Fitting a nanobody to a Bacteroidota N-acetyltransferase domain

A lone tryptophan sits on a helix of our target, an N-acetyltransferase domain-containing protein from Bacteroidota, its broad ring among charged and greasy neighbours. The candidate binder is a nanobody of 118 residues.

The target sequence: MKEEFLTIPLVKNETDHQYEITIDGSKAFITYRENPAMITLLHTEVEPALQGNGASTAVIEKTLDAIEQSGKKLNPLCPLVVAYIKRHPEWKRIVTEQSKSLD

The starting nanobody: QVQLQESGGGLVQAGGSLRLSCAASGYTSSILAMGWYRQAPGKEREFVAAISRSGNTNYADSVKGRFTISRDNAKNTVYLQMNSLKPEDTAVYYCAAAPESRRFFTYWGQGTQVTVSS

Structure prediction before any mutation:
Amino acid sequence: MKEEFLTIPLVKNETDHQYEITIDGSKAFITYRENPAMITLLHTEVEPALQGNGASTAVIEKTLDAIEQSGKKLNPLCPLVVAYIKRHPEWKRIVTEQSKSLD
Amino acid sequence: QVQLQESGGGLVQAGGSLRLSCAASGYTSSILAMGWYRQAPGKEREFVAAISRSGNTNYADSVKGRFTISRDNAKNTVYLQMNSLKPEDTAVYYCAAAPESRRFFTYWGQGTQVTVSS
């Protein structure tokens, strides 16, 4: 992720069930479901002003780190998260056993 | 290994000011960003401000215009100037650092108490 994104906080929005970052009033976010053991990532969206600047990569990376720090496992249903993990297979360490066969 | 030590907390009346300091020691050349989080009793820890090694800053909306983060690169120290303090700013303030190896805030200080009386 770009260095300038390091200072941007990830927010876990529990009302709307999404992990989000906000940059100059525009959002990039990943919707989720959660149970005590697992977080399922469902859909990634980047508002138009942030498209093409790496914001989807930033929100995905920040979300994967937050899930790891929580001690929960990841069920990656979101296509952008699946594609990211294929490029960065080290993240399979937090993926549930049912999803570890990502191709 | 990085160690973080906060200082400068205390009791202040609403409308007053405090300046927090965080000194980093250890393998400080690996630090890409430093910042401040806070936690009030019964609440989740929340982001306050951060500054990258290149000088980029970010602030929580609740503190914009009142708080200023700055950095002394020679001392590996970050400062949080807190002006126009409100009772809602009462919390334990934690310094945090993001190393190259993780690119996220993974080193944390012990915290310093800030109490704003009305």

Nothing here is measured: a model predicts the structures, and each replacement's effect is inferred from them. Numbering runs sequentially along each chain and follows no antibody scheme. Each variant is built on, and compared with, the best design so far, called the template.

The first variant puts threonine in place of both Ser52 and Asn56 in the nanobody's CDR2 loop, and tyrosine in place of Phe104 in CDR3. It is predicted to bind more loosely than the start, which remains the template. Neither can be placed reliably on the target, so contacts offer no explanation.

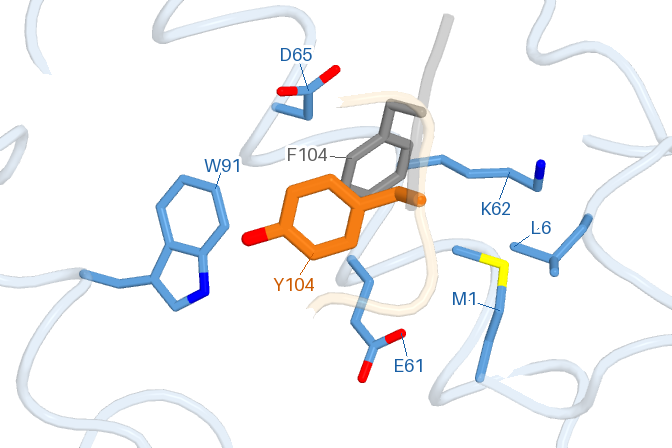
Tyrosine (orange) in place of Phe104 (gray), with target residues including Glu61, Asp65 and Trp91 in blue. Each close-up shows one of several predicted models, with close polar atoms joined by dashes; a bond that most other predictions lack is treated as absent in the text.

Next come isoleucine in place of Asn56 and, in CDR3, serine in place of Thr106. Our model estimates that the pair boosts binding, and it becomes the template. The nanobody now settles into a definite position, with Ile56 against the target's Glu4. Ser106 makes no lasting contact, though the two effects cannot be separated.

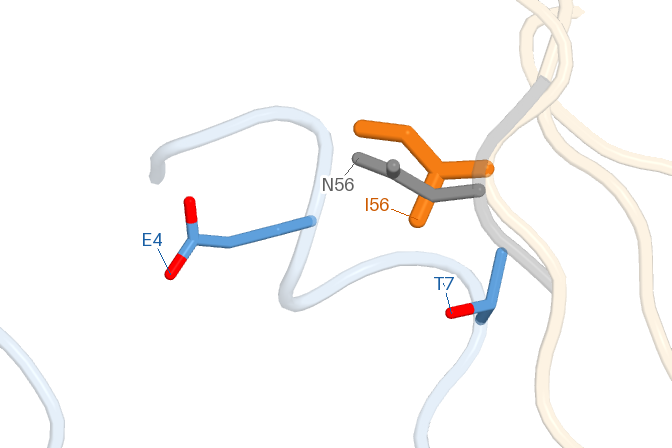
Isoleucine in place of Asn56, with target Glu4 and Thr7.

With arginine in place of Ser54 in CDR2, the predicted outcome is a loss of target engagement. Serine hydrogen-bonds to the target's Glu3 through both backbone and side chain. Arginine keeps the backbone bond but only leans on the glutamate, forming no salt bridge. The lost hydroxyl bond seems to outweigh a new one from the binder's Asn58 to target Thr7.

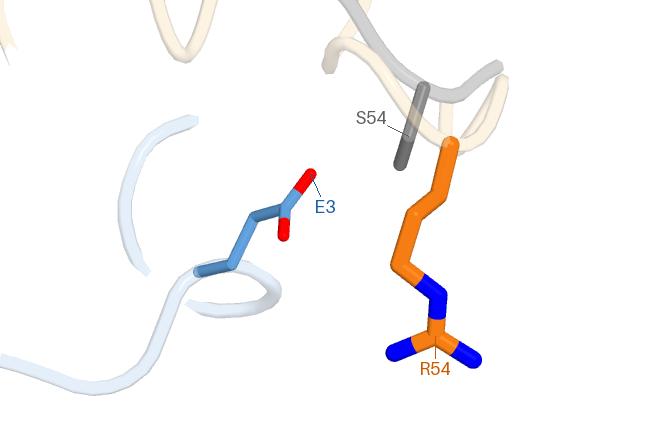
Arginine in place of Ser54, with target Glu3.

For this binder, tyrosine in place of Arg103 in CDR3 is predicted to help binding greatly, and it is carried forward. Arginine touches target Met1, pairs with Glu61 and makes a backbone bond to Asp65. Tyrosine nestles among the target's Met1, Phe5, Leu6, Thr57, Ala58, Glu61 and Lys62, hydrogen-bonding to the backbone of Lys2 and, through its own backbone, to Glu61 and Lys62. A ring apparently suits this partly greasy surface better than a charge.

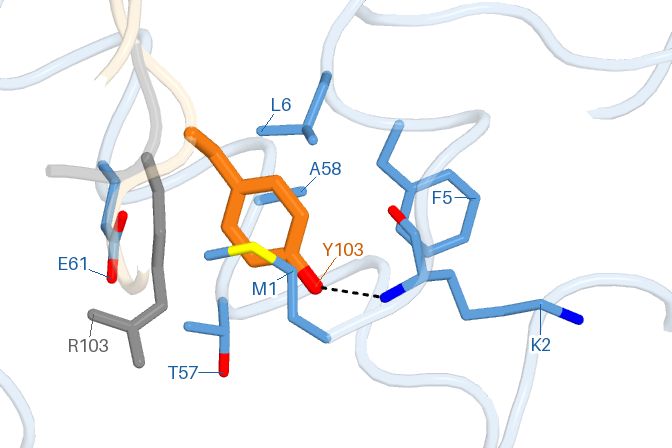
Tyrosine in place of Arg103, the old binder laid onto the new pose, with target residues including Met1, Phe5, Leu6 and Glu61.

In silico, threonine in place of Ser52, phenylalanine in place of Tyr103 and asparagine in place of Phe104 should together raise affinity. All three enter the template, and the nanobody shifts. Phe103 keeps touching target Met1, Glu61 and Lys62 and takes over Asp65 and Trp91 from the old Phe104. Asn104 hydrogen-bonds to target Asp65 and the backbone of Lys62, while Thr52 holds target Glu3 as serine did. The binder's Arg102 also gains a salt bridge to target Asp65 and contact with Gln69. No one replacement can claim the gain.

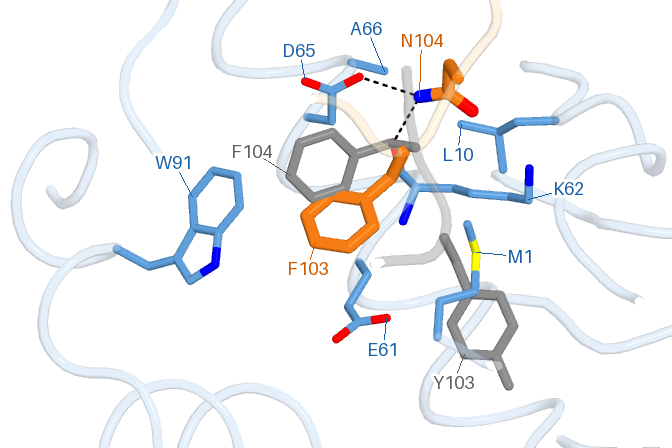
Phenylalanine in place of Tyr103 and asparagine in place of Phe104, with target residues including Lys62, Asp65 and Trp91.

Asparagine in place of Arg102 gives a binder expected to be looser than the template. It hydrogen-bonds to target Asp65, as the backbone of the binder's Phe103 now does too, but the salt bridge and the contact with target Gln69 disappear. Arginine's charge and reach are probably worth more.

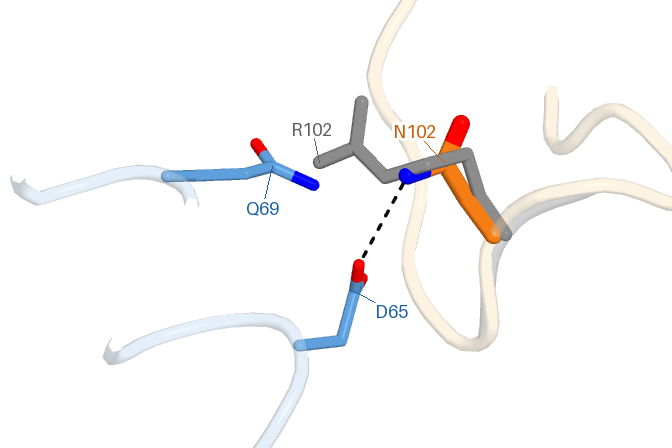
Asparagine in place of Arg102, with target Asp65 and Gln69.

Isoleucine in place of Asn104 diminishes binding, by our model's estimate. It rests against target Lys62, Asp65, Ala66 and Gln69, and backbone bonds to Asp65 appear, but its side chain cannot make asparagine's hydrogen bonds. The binder's Asn58 also slips off target Ile8. Extra packing seems a poor trade for well-placed polar groups.

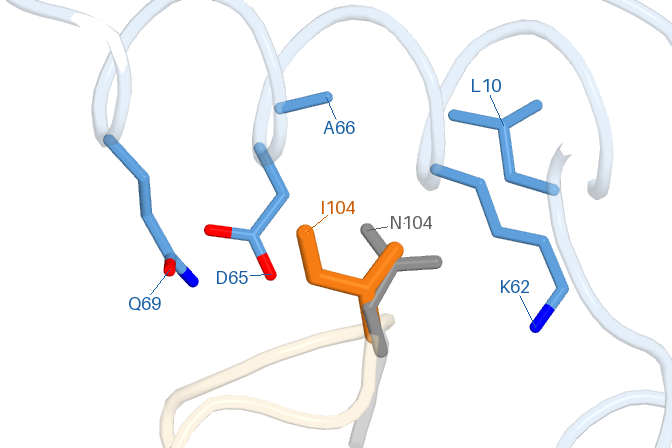
Isoleucine in place of Asn104, with target residues including Lys62, Asp65, Ala66 and Gln69.

The computed outcome of leucine in place of Phe103 is a large loss of engagement. Leucine still reaches target Met1, Glu61 and Asp65 and keeps the backbone bond to Lys62, but it no longer lies against Lys62 or Trp91. Being hydrophobic is evidently not enough: spanning this spot probably takes a broad, flat ring.

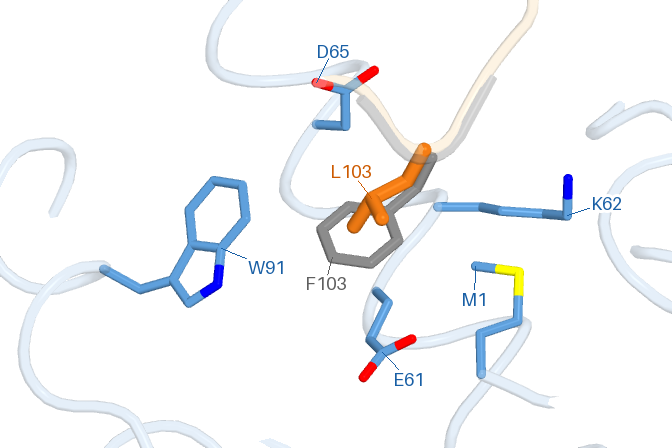
Leucine in place of Phe103, with target residues including Met1, Lys62 and Trp91.

Leucine in place of Arg102 is predicted to hinder binding severely. It touches target Asp65 but loses the salt bridge and Gln69, and the binder's Asn58 again leaves target Ile8. A hydrocarbon offers the aspartate no polar partner, which may be why it fares worse than asparagine.

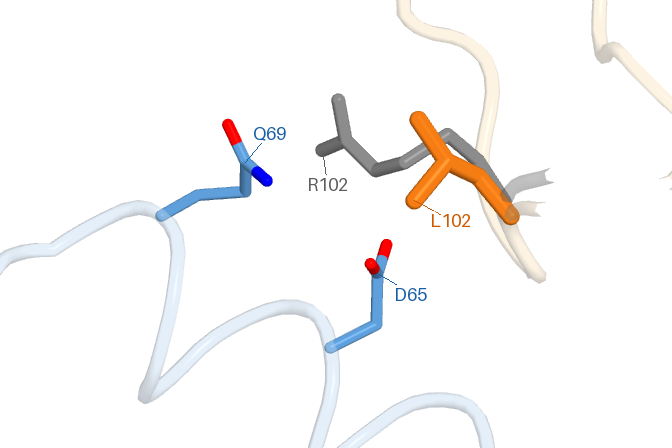
Leucine in place of Arg102, with target Asp65 and Gln69.

The next variant has threonine in place of Ile56, alanine in place of Phe103 and tyrosine in place of Phe105. In silico, it should lower affinity sharply. Thr56 keeps target Glu4 but loses Glu3, and Ala103 falls short of target Met1 and Trp91. Tyr105 hydrogen-bonds to the backbone of target Leu6, a residue phenylalanine only grazes. The missing ring at 103 is a plausible cause, though it is not isolated here.

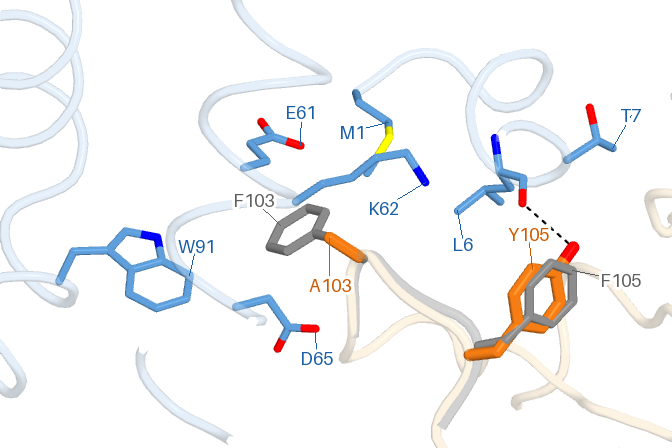
Alanine in place of Phe103 and tyrosine in place of Phe105, with target residues including Met1, Leu6 and Trp91.

Threonine in place of Ala98 in CDR3 yields a binder predicted to be tighter, and it becomes the template. Alanine has no consistent contact, whereas threonine brushes target Leu6, and the binder's Phe103 gains a backbone bond to target Asp65. So faint a touch explains little, and the benefit may come from how the loop sits.

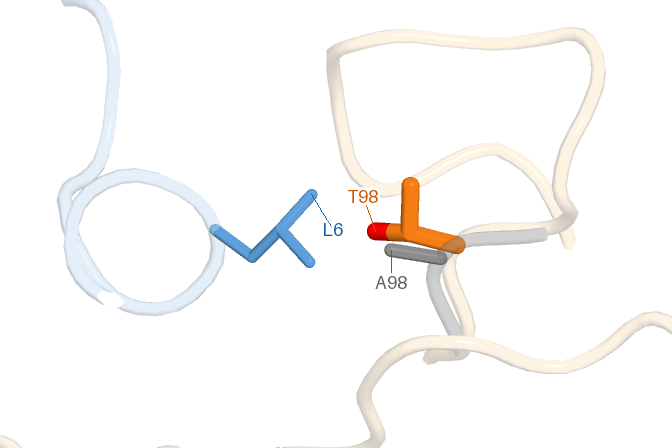
Threonine in place of Ala98, with target Leu6.

Our model estimates that tyrosine in place of Phe103 leaves binding about the same, so phenylalanine stays. Both rings meet the same target residues, Trp91 included, and make the same backbone bonds. In this pose the hydroxyl finds no partner on the target and appears to add nothing.

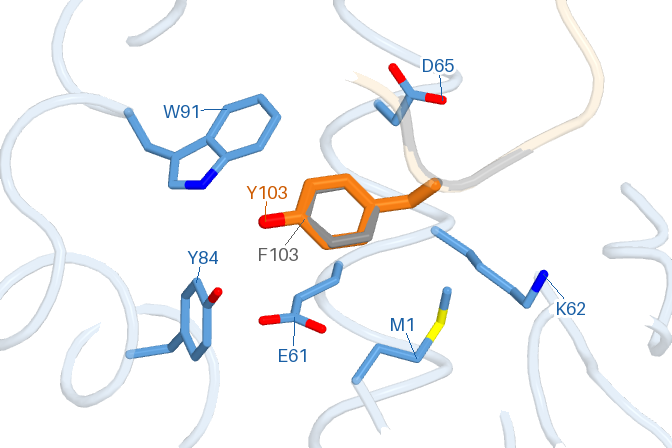
Tyrosine in place of Phe103, with target residues including Met1, Tyr84 and Trp91.

For serine in place of Thr52, arginine in place of Phe103 and tyrosine in place of Asn104, the modelled outcome is a heavy loss of engagement. Ser52 preserves the bond to target Glu3. Arg103, however, loses target Lys62 and Trp91, and Tyr104 trades asparagine's hydrogen bonds for packing along the helix. The binder's Arg102 also leaves target Gln69, and its Glu44 comes near the like-charged target Glu14. Several of these changes may contribute.

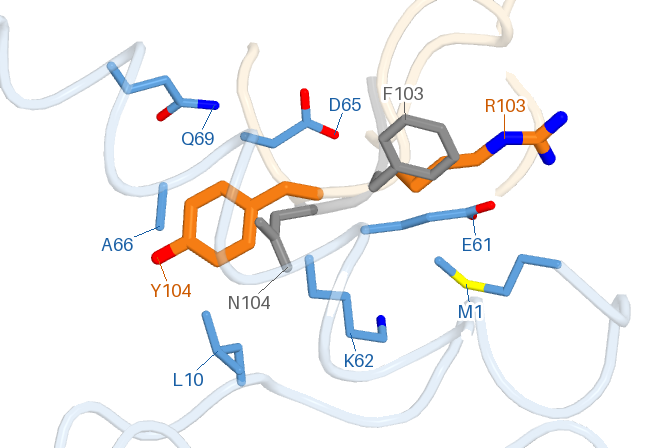
Arginine in place of Phe103 and tyrosine in place of Asn104, with target residues including Glu61, Lys62 and Asp65.

Threonine in place of Arg102, combined with isoleucine in place of Asn104, is expected to hinder binding greatly. Thr102 only skims target Asp65 and Gln69. Ile104 spreads over the helix and target Leu10 without hydrogen bonds. The binder's Ala33 gains target Leu6, but its Phe103 stops packing against target Asp65 and Trp91, suggesting that the polar neighbours help seat the ring.

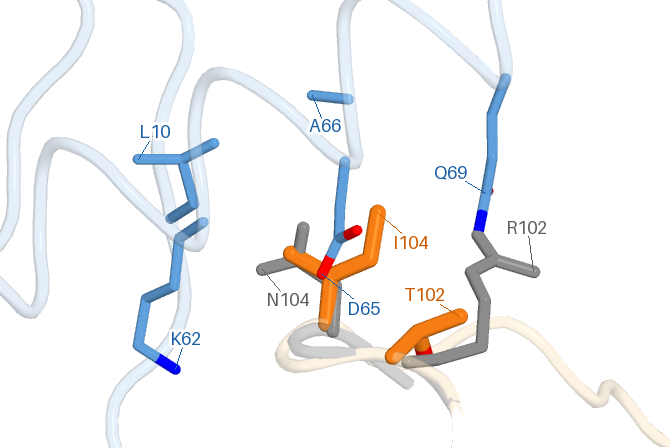
Threonine in place of Arg102 and isoleucine in place of Asn104, with target residues including Leu10, Asp65 and Gln69.

Phenylalanine in place of Leu32 in CDR1, with glutamate in place of Ile56, should lower affinity in silico. Either side chain at 32 contacts target Leu6. Glu56 abandons the target's Glu3 and Glu4 and scarcely reaches Thr7. Repulsion between acids is a reasonable guess, although the bulkier Phe32 may share the blame.

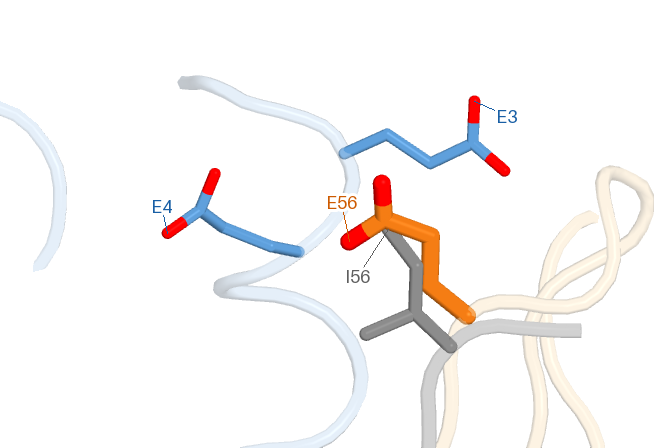
Glutamate in place of Ile56, with target Glu3 and Glu4.

Lysine in place of Asn58 in CDR2 and asparagine in place of Arg102 give a binder predicted to be far looser than the template. There, Asn58 lies against target Thr7 and Ile8 and bonds to the Thr7 backbone, while Arg102 pairs with target Asp65. The variant has no dependable placement, so new contacts cannot be read. Disturbing both loops at once may be too much.

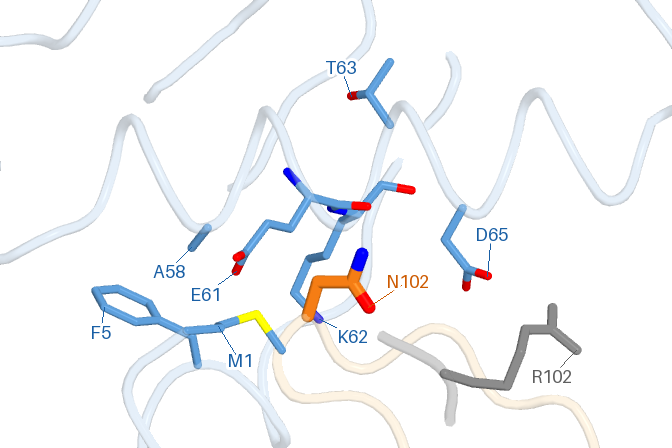
Asparagine in place of Arg102, the variant laid onto the template's pose, with target residues including Glu61, Lys62 and Asp65.

The best design overall therefore carries Thr52, Ile56, Thr98, Phe103, Asn104 and Ser106. Its interface is modelled with confidence, and it is predicted to bind far better than the start.

Its sequence: QVQLQESGGGLVQAGGSLRLSCAASGYTSSILAMGWYRQAPGKEREFVAAITRSGITNYADSVKGRFTISRDNAKNTVYLQMNSLKPEDTAVYYCAATPESRFNFSYWGQGTQVTVSS

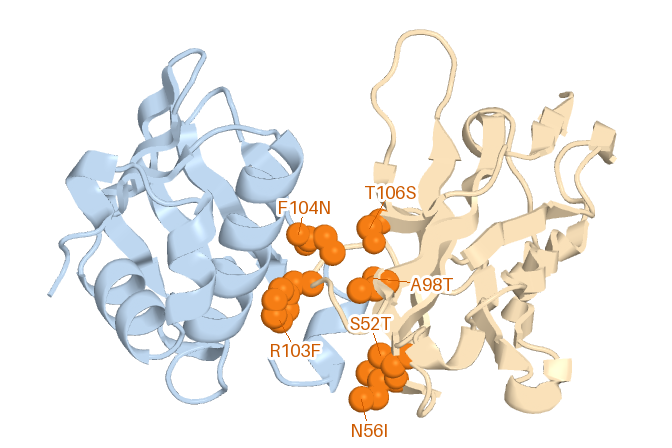
The final complex, with the target pale blue, the binder pale orange and side chains that differ from the start as orange spheres.

For this target, the predictions favor three adjacent CDR3 residues working together. Position 102 calls for a long, positive arginine to pair with target Asp65. Position 103 calls for an aromatic ring, phenylalanine or tyrosine, reaching target Met1 and Trp91. Position 104 calls for a compact hydrogen-bonding asparagine facing target Lys62 and Asp65. Threonine at 98 helps, perhaps indirectly.

Along the target's N-terminal stretch, they favor small hydroxyl side chains at binder positions 52 and 54 for Glu3, isoleucine at 56 against Glu3 and Glu4, and asparagine at 58 for the Thr7 backbone. The binder's Leu32, Ala50 and framework Phe47 add packing on target Leu6, Thr7 and Pro9 respectively. The predictions argue against a nonaromatic residue at 103, a shorter neutral one at 102, a greasy one at 104, arginine at 54 and, more tentatively, an acid at 56.